Side-chain changes in a 92-residue minibinder designed against a Desulfobulbus pyrophosphokinase

The target was 2-amino-4-hydroxy-6-hydroxymethyldihydropteridine pyrophosphokinase from Desulfobulbus sp.

Target sequence: MRTGATVQRRGACDDVHPVCIGLGSNLGNSMELLLDSWAELGRIPGIRTSALSRPYLTEPVDMESEHWFINAAGLLTTTLAPEELLTHLLATEQRFGRRRGPEDHCHHRDRTLDLDLLLYGELVMATPRLVLPHPHMHQRLFVLAPLAELVPGQEIPGSGRSVRQWLQCLLARPDRPAIEVRAWPGDRAR

Starting binder sequence: MLSPREQFRKRYYSPRARFEEAFAAVEQVARWYERGLISREEAQEALDFYVTMAVEAAGDRLSEEEKRRIMELLRRDAEEAAEYLREVKRRQ

Predicted starting complex, target first:
Amino acid sequence: MRTGATVQRRGACDDVHPVCIGLGSNLGNSMELLLDSWAELGRIPGIRTSALSRPYLTEPVDMESEHWFINAAGLLTTTLAPEELLTHLLATEQRFGRRRGPEDHCHHRDRTLDLDLLLYGELVMATPRLVLPHPHMHQRLFVLAPLAELVPGQEIPGSGRSVRQWLQCLLARPDRPAIEVRAWPGDRAR
Amino acid sequence: MLSPREQFRKRYYSPRARFEEAFAAVEQVARWYERGLISREEAQEALDFYVTMAVEAAGDRLSEEEKRRIMELLRRDAEEAAEYLREVKRRQ
């Protein structure tokens, strides 16, 4: 049966790609910053946000910061190429985070917002701008714990294991950093 | 749009963070090339960039002789430079 709906659609569904991103912030108002930046991503043409994990309070591991992090993971779909999507993530960091201009570098501030492109479908790629899957994500508890809420069965391309399997490996280690789930503020989905 | 070097420096403001992220990229790209997941051309271009970023941010994590050796190797073959850098790091 030929229907007008199947003939008249303008967006080609076969060029839509599932994407996982990491979100992080280590300064005050971190949860609101993550929520606001997530909402802004959903307003960008070619990006459709699907799900956001709970926020996690995480111990700084290798940072020169006294502040704990708030980390989350997000799912979105996009028609943008990987490096084009990265450009938007970086622009959003600039717009919403505490920006570090060359004049403010190394003085006394951590970055206030990190948006990391973790997975783009099953793509494996390497360029001077971008390495996918994100390097060492399979070894980062603050990435895997929130991501496992969303895509526990997703294999990390090239690694041979799913998000859940890598998370289980990290949780079994006695030297793992501290991590604690939290709730988003306000009247969010309870 | 910022150049790739400018983007990398801006994203990882401390030398320690820049070194660690650049080195993580070196390890990942080298592994994927070893497994046949990316082409030689792709690997050479990416390794050239990330090895350079790692040496630039290394401070005293690499001796001056090690930095010189890495950059000398890099002019000939980014994979060889990456392997030497990875070997030096293993000895630490």

All structures and binding effects described here were computed, and none was measured.

Round 1. With E20W/E42V, the design was expected to be a much weaker binder than the starting sequence. Glu42, in the binder's third helix, had hydrogen-bonded to the backbone of target Ala126, whereas Glu20, in the second helix, had no steady contact. The variant could not be placed reliably on the target. Valine has no side-chain group for hydrogen bonding, which offered one explanation, although the bulky Trp20 might also have contributed.

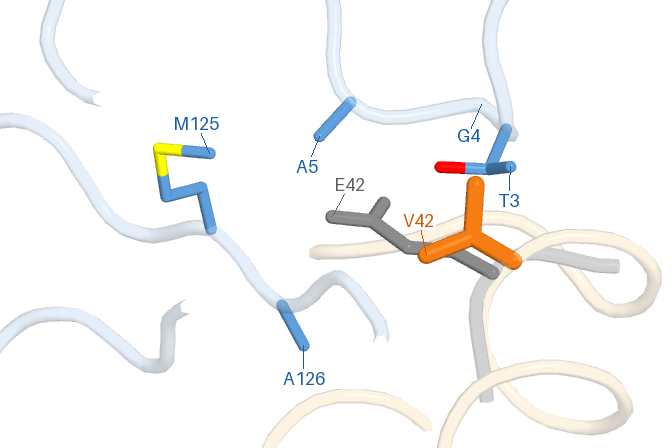
E42V near target Met125 and Ala126, with the old side chain gray, the new one orange and target residues blue. The close-ups each come from a single predicted structure, whose polar contacts are dashed; the text goes by what most predictions agree on, which may be fewer bonds.

Round 2. Y13A/Y50I was predicted to weaken binding greatly. Tyr50, in the third helix, had hydrogen-bonded to the backbone of target Thr127 and Pro128 while resting against Pro128 and Val131. The shorter Ile50 only grazed Val131, and a new contact between binder Ala25 and target Pro135 evidently did not compensate. Binder loop position 13 made no steady contact before or after, so the loss of Tyr50 seemed the likelier cause.

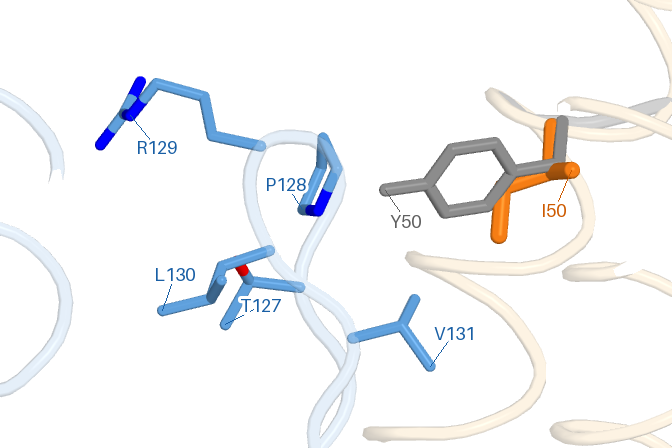
Y50I beside target Thr127, Pro128 and Val131.

Round 3. A much weaker binder was also expected from Y13F/Y50F, which removed two hydroxyl groups but kept both rings. Phe50 still lay against target Val131 but lacked the backbone hydrogen bonds, and Phe13 made no steady contact. The binder shifted: its Phe8 reached target Arg129, while its Ala24 and Val29 lost contact with target His136 and Val131, respectively. The Tyr50 hydroxyl therefore appeared to help position the binder.

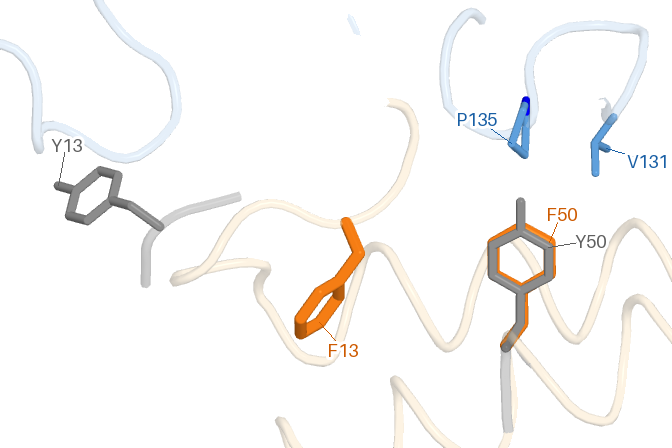
Y13F/Y50F with target Val131 and Pro135, the old binder superimposed on the new pose.

Round 4. K10R/Q28M gave a design expected to bind far more weakly. In the first helix, Lys10 had leaned on target Gln94, but Arg10 found no steady partner. In the second, Gln28 had touched target Val131 and Pro135, whereas Met28 kept only Pro135. The binder moved, bringing its Leu37 against target Val124. Both changes cost a contact, so neither could be singled out.

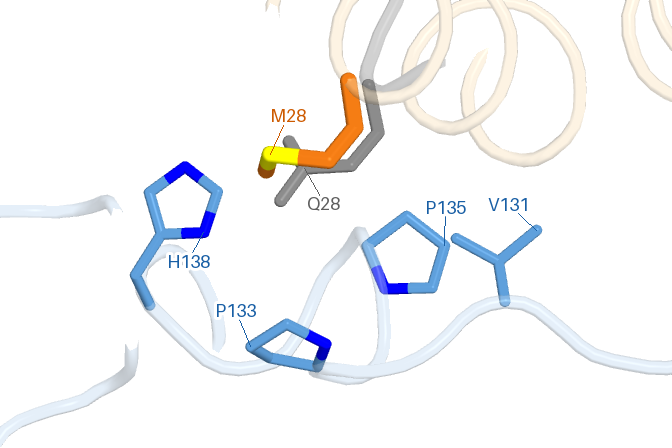
Q28M among target Val131, Pro133, Pro135 and His138.

Round 5. E42H alone was expected to make a much weaker binder. No dependable pose emerged once the glutamate that bonded to the backbone of target Ala126 was gone. Histidine can form hydrogen bonds, but its ring differs in reach and geometry and carries no negative charge. Polarity alone was apparently insufficient at this position.

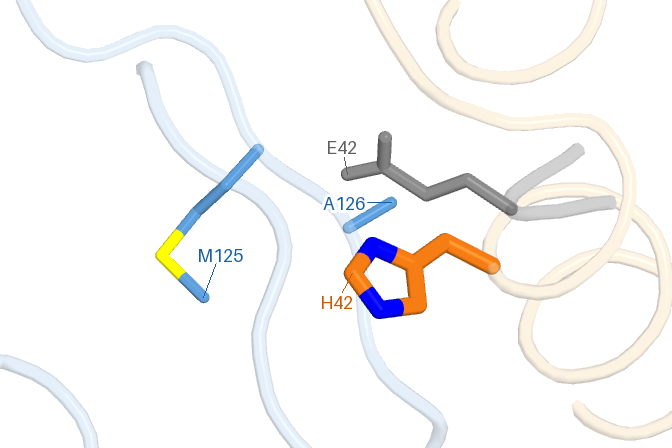
E42H next to target Met125 and Ala126.

Round 6. Predicted binding fell steeply with E42F, and the binder again had no well-defined position. Phenylalanine offered hydrophobic surface but nothing to replace the hydrogen bond to target Ala126. Together with the histidine result, this suggested that this part of the target strand suited a flexible hydrogen-bond acceptor better than a ring.

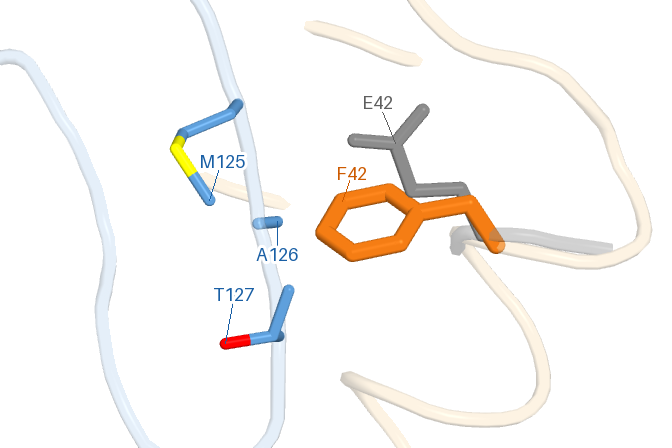
E42F with target Met125, Ala126 and Thr127, the variant superimposed on the earlier design's pose.

Round 7. The L37W/F49I variant was expected to be a far weaker binder. Leu37, in the loop between the second and third helices, had only brushed target Val124 and Gly158, while Phe49, in the third helix, had rested on target Pro128. The new contacts were too uncertain to describe. Aromatic rings often stack well against proline, so removing Phe49 could have been costly, but crowding by Trp37 was also plausible.

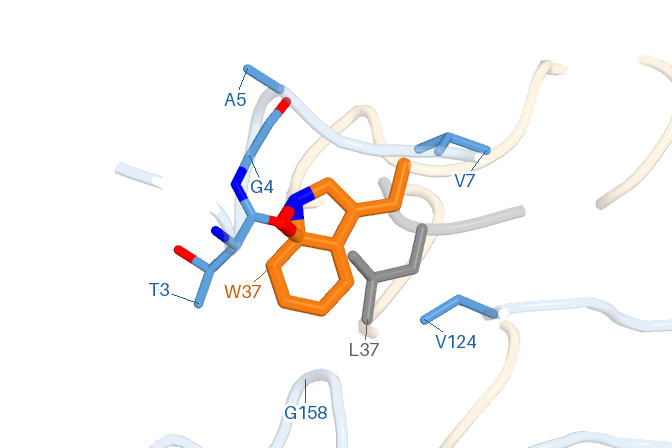
L37W near target Val124 and Gly158.

Round 8. Changing a single loop residue, I38W, produced what was expected to be a much weaker binder. Ile38 had made only marginal contact with target Val124, Met125 and Ala126, and the tryptophan variant had no credible pose. Light contact evidently did not imply spare room: the indole may have crowded the target or disturbed the binder's own loop.

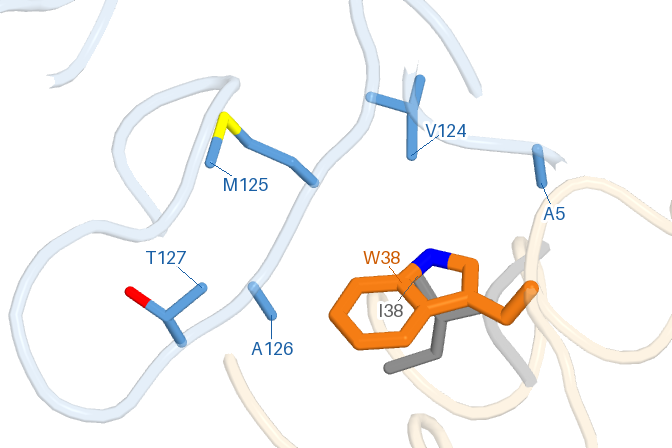
I38W alongside target Val124, Met125 and Ala126.

Round 9. For M1F/E42L, the expectation was again a far weaker binder. The binder's terminal Met1 had no steady contact, and Leu42 could not reproduce the hydrogen bond from Glu42 to target Ala126. The placement of the variant was unreliable. Although Phe1 was not tested separately, all four replacements of Glu42 had now behaved alike, pointing to loss of the glutamate as the common cause.

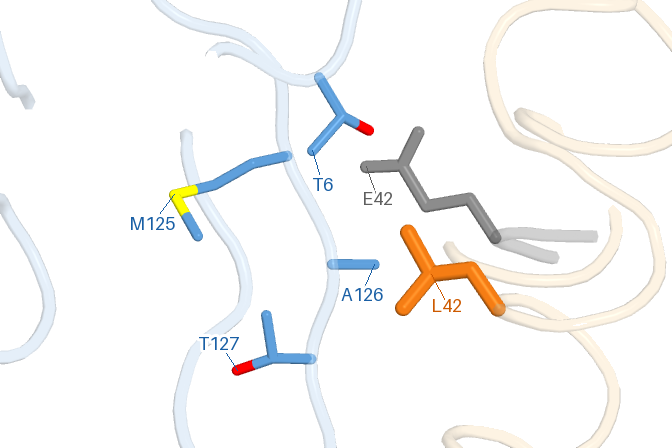
E42L beside target Met125, Ala126 and Thr127.

Round 10. E21N was expected to yield a weaker binder, by a clear though less severe margin. Glu21, in the second helix, had formed a salt bridge with target Arg140. The binder adopted a different pose, in which the shorter, neutral Asn21 touched target Val124 and hydrogen-bonded to its backbone. The charge pair had probably helped fix the original orientation.

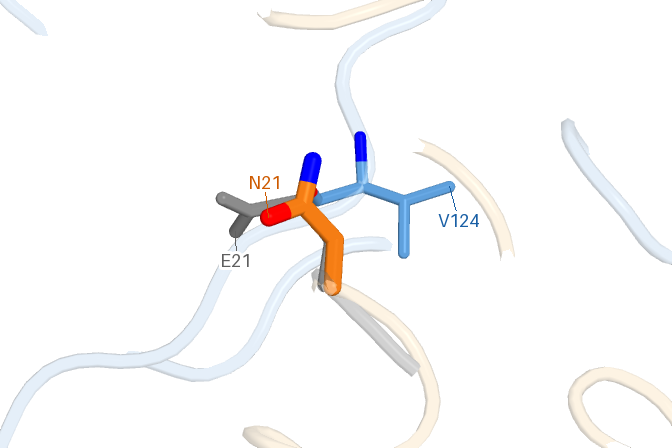
E21N with target Val124, the old binder superimposed on the new pose.

Round 11. A46L brought a large drop in expected binding strength. Ala46, in the third helix, had sat against target Ala126 and Thr127, and with leucine there the complex could not be modelled with confidence. A methyl group lets a helix approach a strand closely, and the larger side chain probably held the two apart.

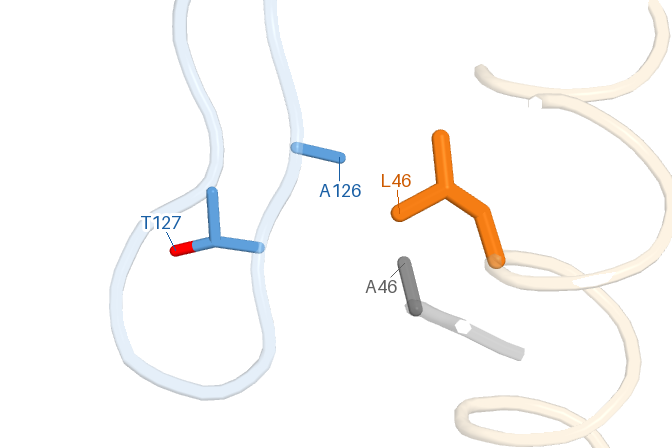
A46L facing target Ala126 and Thr127.

Round 12. Y12M/Y13F was expected to bind about as strongly as the best design so far, still the starting sequence, and was not retained. In the binder's loop, Met12 lost the faint contact Tyr12 had made with target His134, while Phe13 newly lay against target Arg109 and Arg111. Binder Leu2 and Gln7 gained hydrogen bonds to target Arg129, and Gln7 also reached target Leu90, without net benefit. The tolerance of Phe13 here further implicated Y50F in round 3.

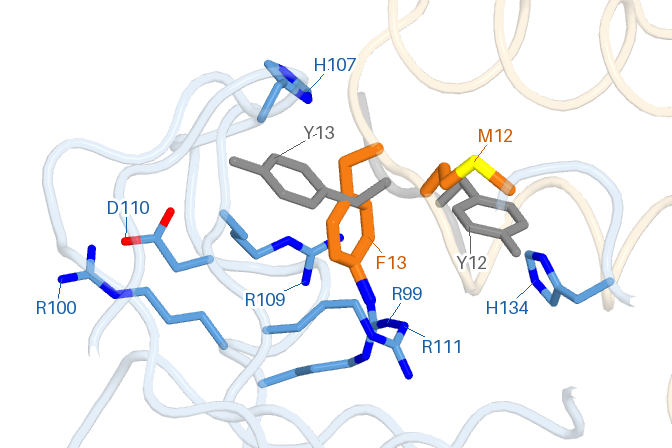
Y12M/Y13F near target Arg109, Arg111 and His134.

Round 13. K10L was expected to be a stronger binder and became the best design so far. Leu10 rested against target Gln94, as Lys10 had. Binder Leu2 hydrogen-bonded through its backbone to target Arg129, and binder Gln7 touched Leu90 and bonded to the Arg129 backbone. Those same additions had accompanied no gain in round 12, so the contacts did not fully explain the result. Leucine may have steadied the first helix or usefully removed a positive charge near an arginine-rich surface.

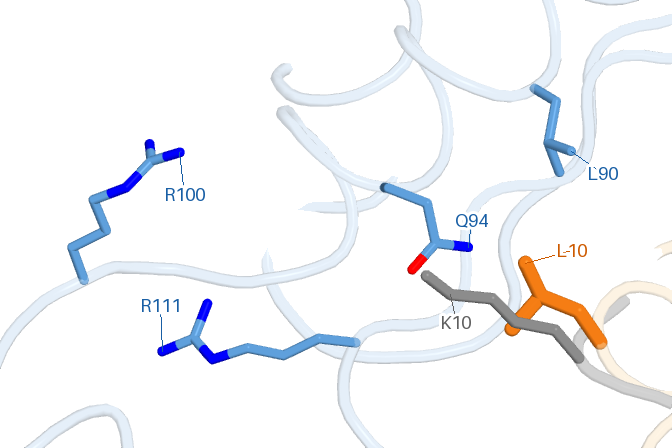
K10L with target Leu90, Gln94, Arg100 and Arg111.

Round 14. Adding I38Q/Y50W to the K10L design was expected to make it a much weaker binder. No trustworthy pose was obtained. Gln38 put a polar group where isoleucine had skimmed target Val124 to Ala126, and Trp50 replaced the hydroxyl-bearing ring that had bonded to the backbone of target Thr127 and Pro128. Either could have been responsible, although the result matched those of the other Tyr50 replacements.

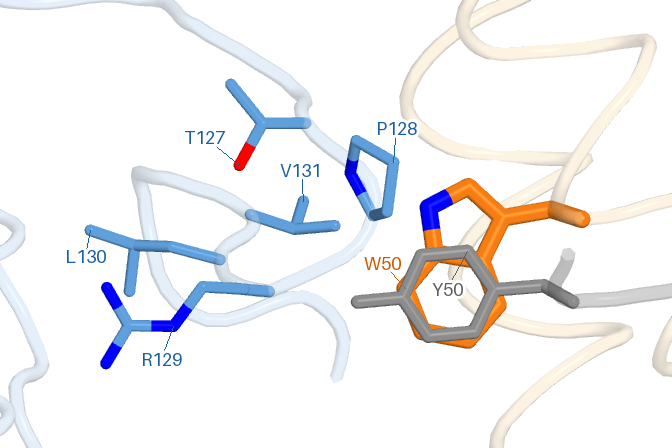
Y50W beside target Thr127, Pro128 and Val131.

Round 15. A stronger binder was expected when E20I/W32Q was added to the K10L design, and both second-helix changes were carried forward. Glu20 had lacked a steady partner, whereas Ile20 lay against target Asp62, possibly also relieving repulsion between two acids. Trp32 had covered target Val124, Val131, Leu132 and Pro133. The smaller Gln32 kept Val124 and hydrogen-bonded to the Leu132 backbone. New contacts included binder Ala24 with target Pro135 and binder Leu37 with target Val124, suggesting a closer fit. The contributions of the two changes could not be separated.

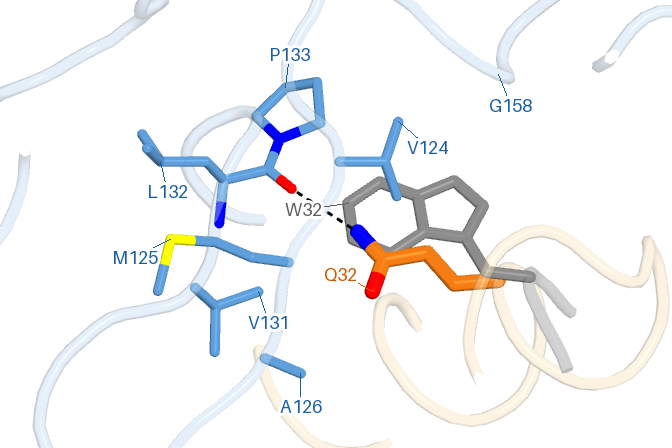
W32Q among target Val124, Val131, Leu132 and Pro133.

Round 16. Relative to the best design so far, S3W/R18T was expected to be a much weaker binder. Ser3, near the amino terminus, had just reached target Arg129, but Trp3 made no steady contact, nor did second-helix position 18 before or after. The pose shifted, and binder Leu2, Pro4 and Gln7 lost contacts with target Arg129, Pro128 and Leu90, respectively. The effect seemed indirect, perhaps through displacement of the terminus by tryptophan or altered packing within the binder.

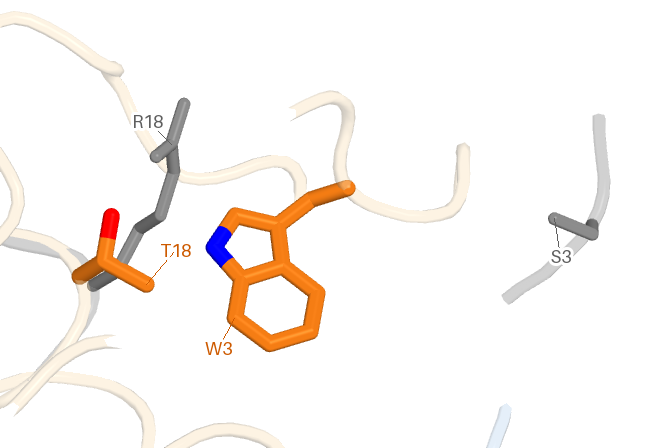
S3W/R18T with the old binder superimposed on the new pose and no target residue near enough to draw.

The best design overall came from round 15 and carried K10L/E20I/W32Q. It was expected to be a much stronger binder than the starting design, and its interface was modelled with confidence.

Final binder sequence: MLSPREQFRLRYYSPRARFIEAFAAVEQVARQYERGLISREEAQEALDFYVTMAVEAAGDRLSEEEKRRIMELLRRDAEEAAEYLREVKRRQ

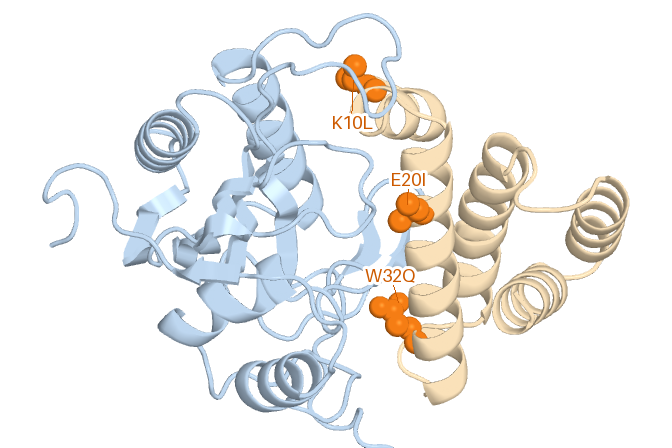
The final complex, with the target pale blue, the binder pale orange and the changed side chains as orange spheres.

The predictions favored a binder that fitted closely along target Val124 to His136 and combined compact packing with hydrogen bonds to the target backbone. On the binder, the firmest preferences were for glutamate at 42, bonded to target Ala126, and a small side chain at 46, against target Ala126 and Thr127. Tyrosine at 50 was also favored, its hydroxyl reaching the backbone of target Thr127 and Pro128, though it was never changed alone. Glutamate at 21 supplied a preferred salt bridge to target Arg140. Binder Arg11 paired with target Glu93 and Asp116, but was never varied.

Elsewhere, the predictions favored leucine at binder position 10, and the combination of isoleucine at 20, near target Asp62, with glutamine at 32, bonded to target Leu132. Results from paired changes tentatively supported keeping binder Gln28 against target Val131 and Pro135, and binder Phe49 against target Pro128. The changes to avoid were removing the polar groups at 21, 42 and 50 or altering their reach, and adding bulk at 38 or 46. Every variant that introduced a tryptophan was predicted to bind much more weakly, even where the replaced residue had made little contact.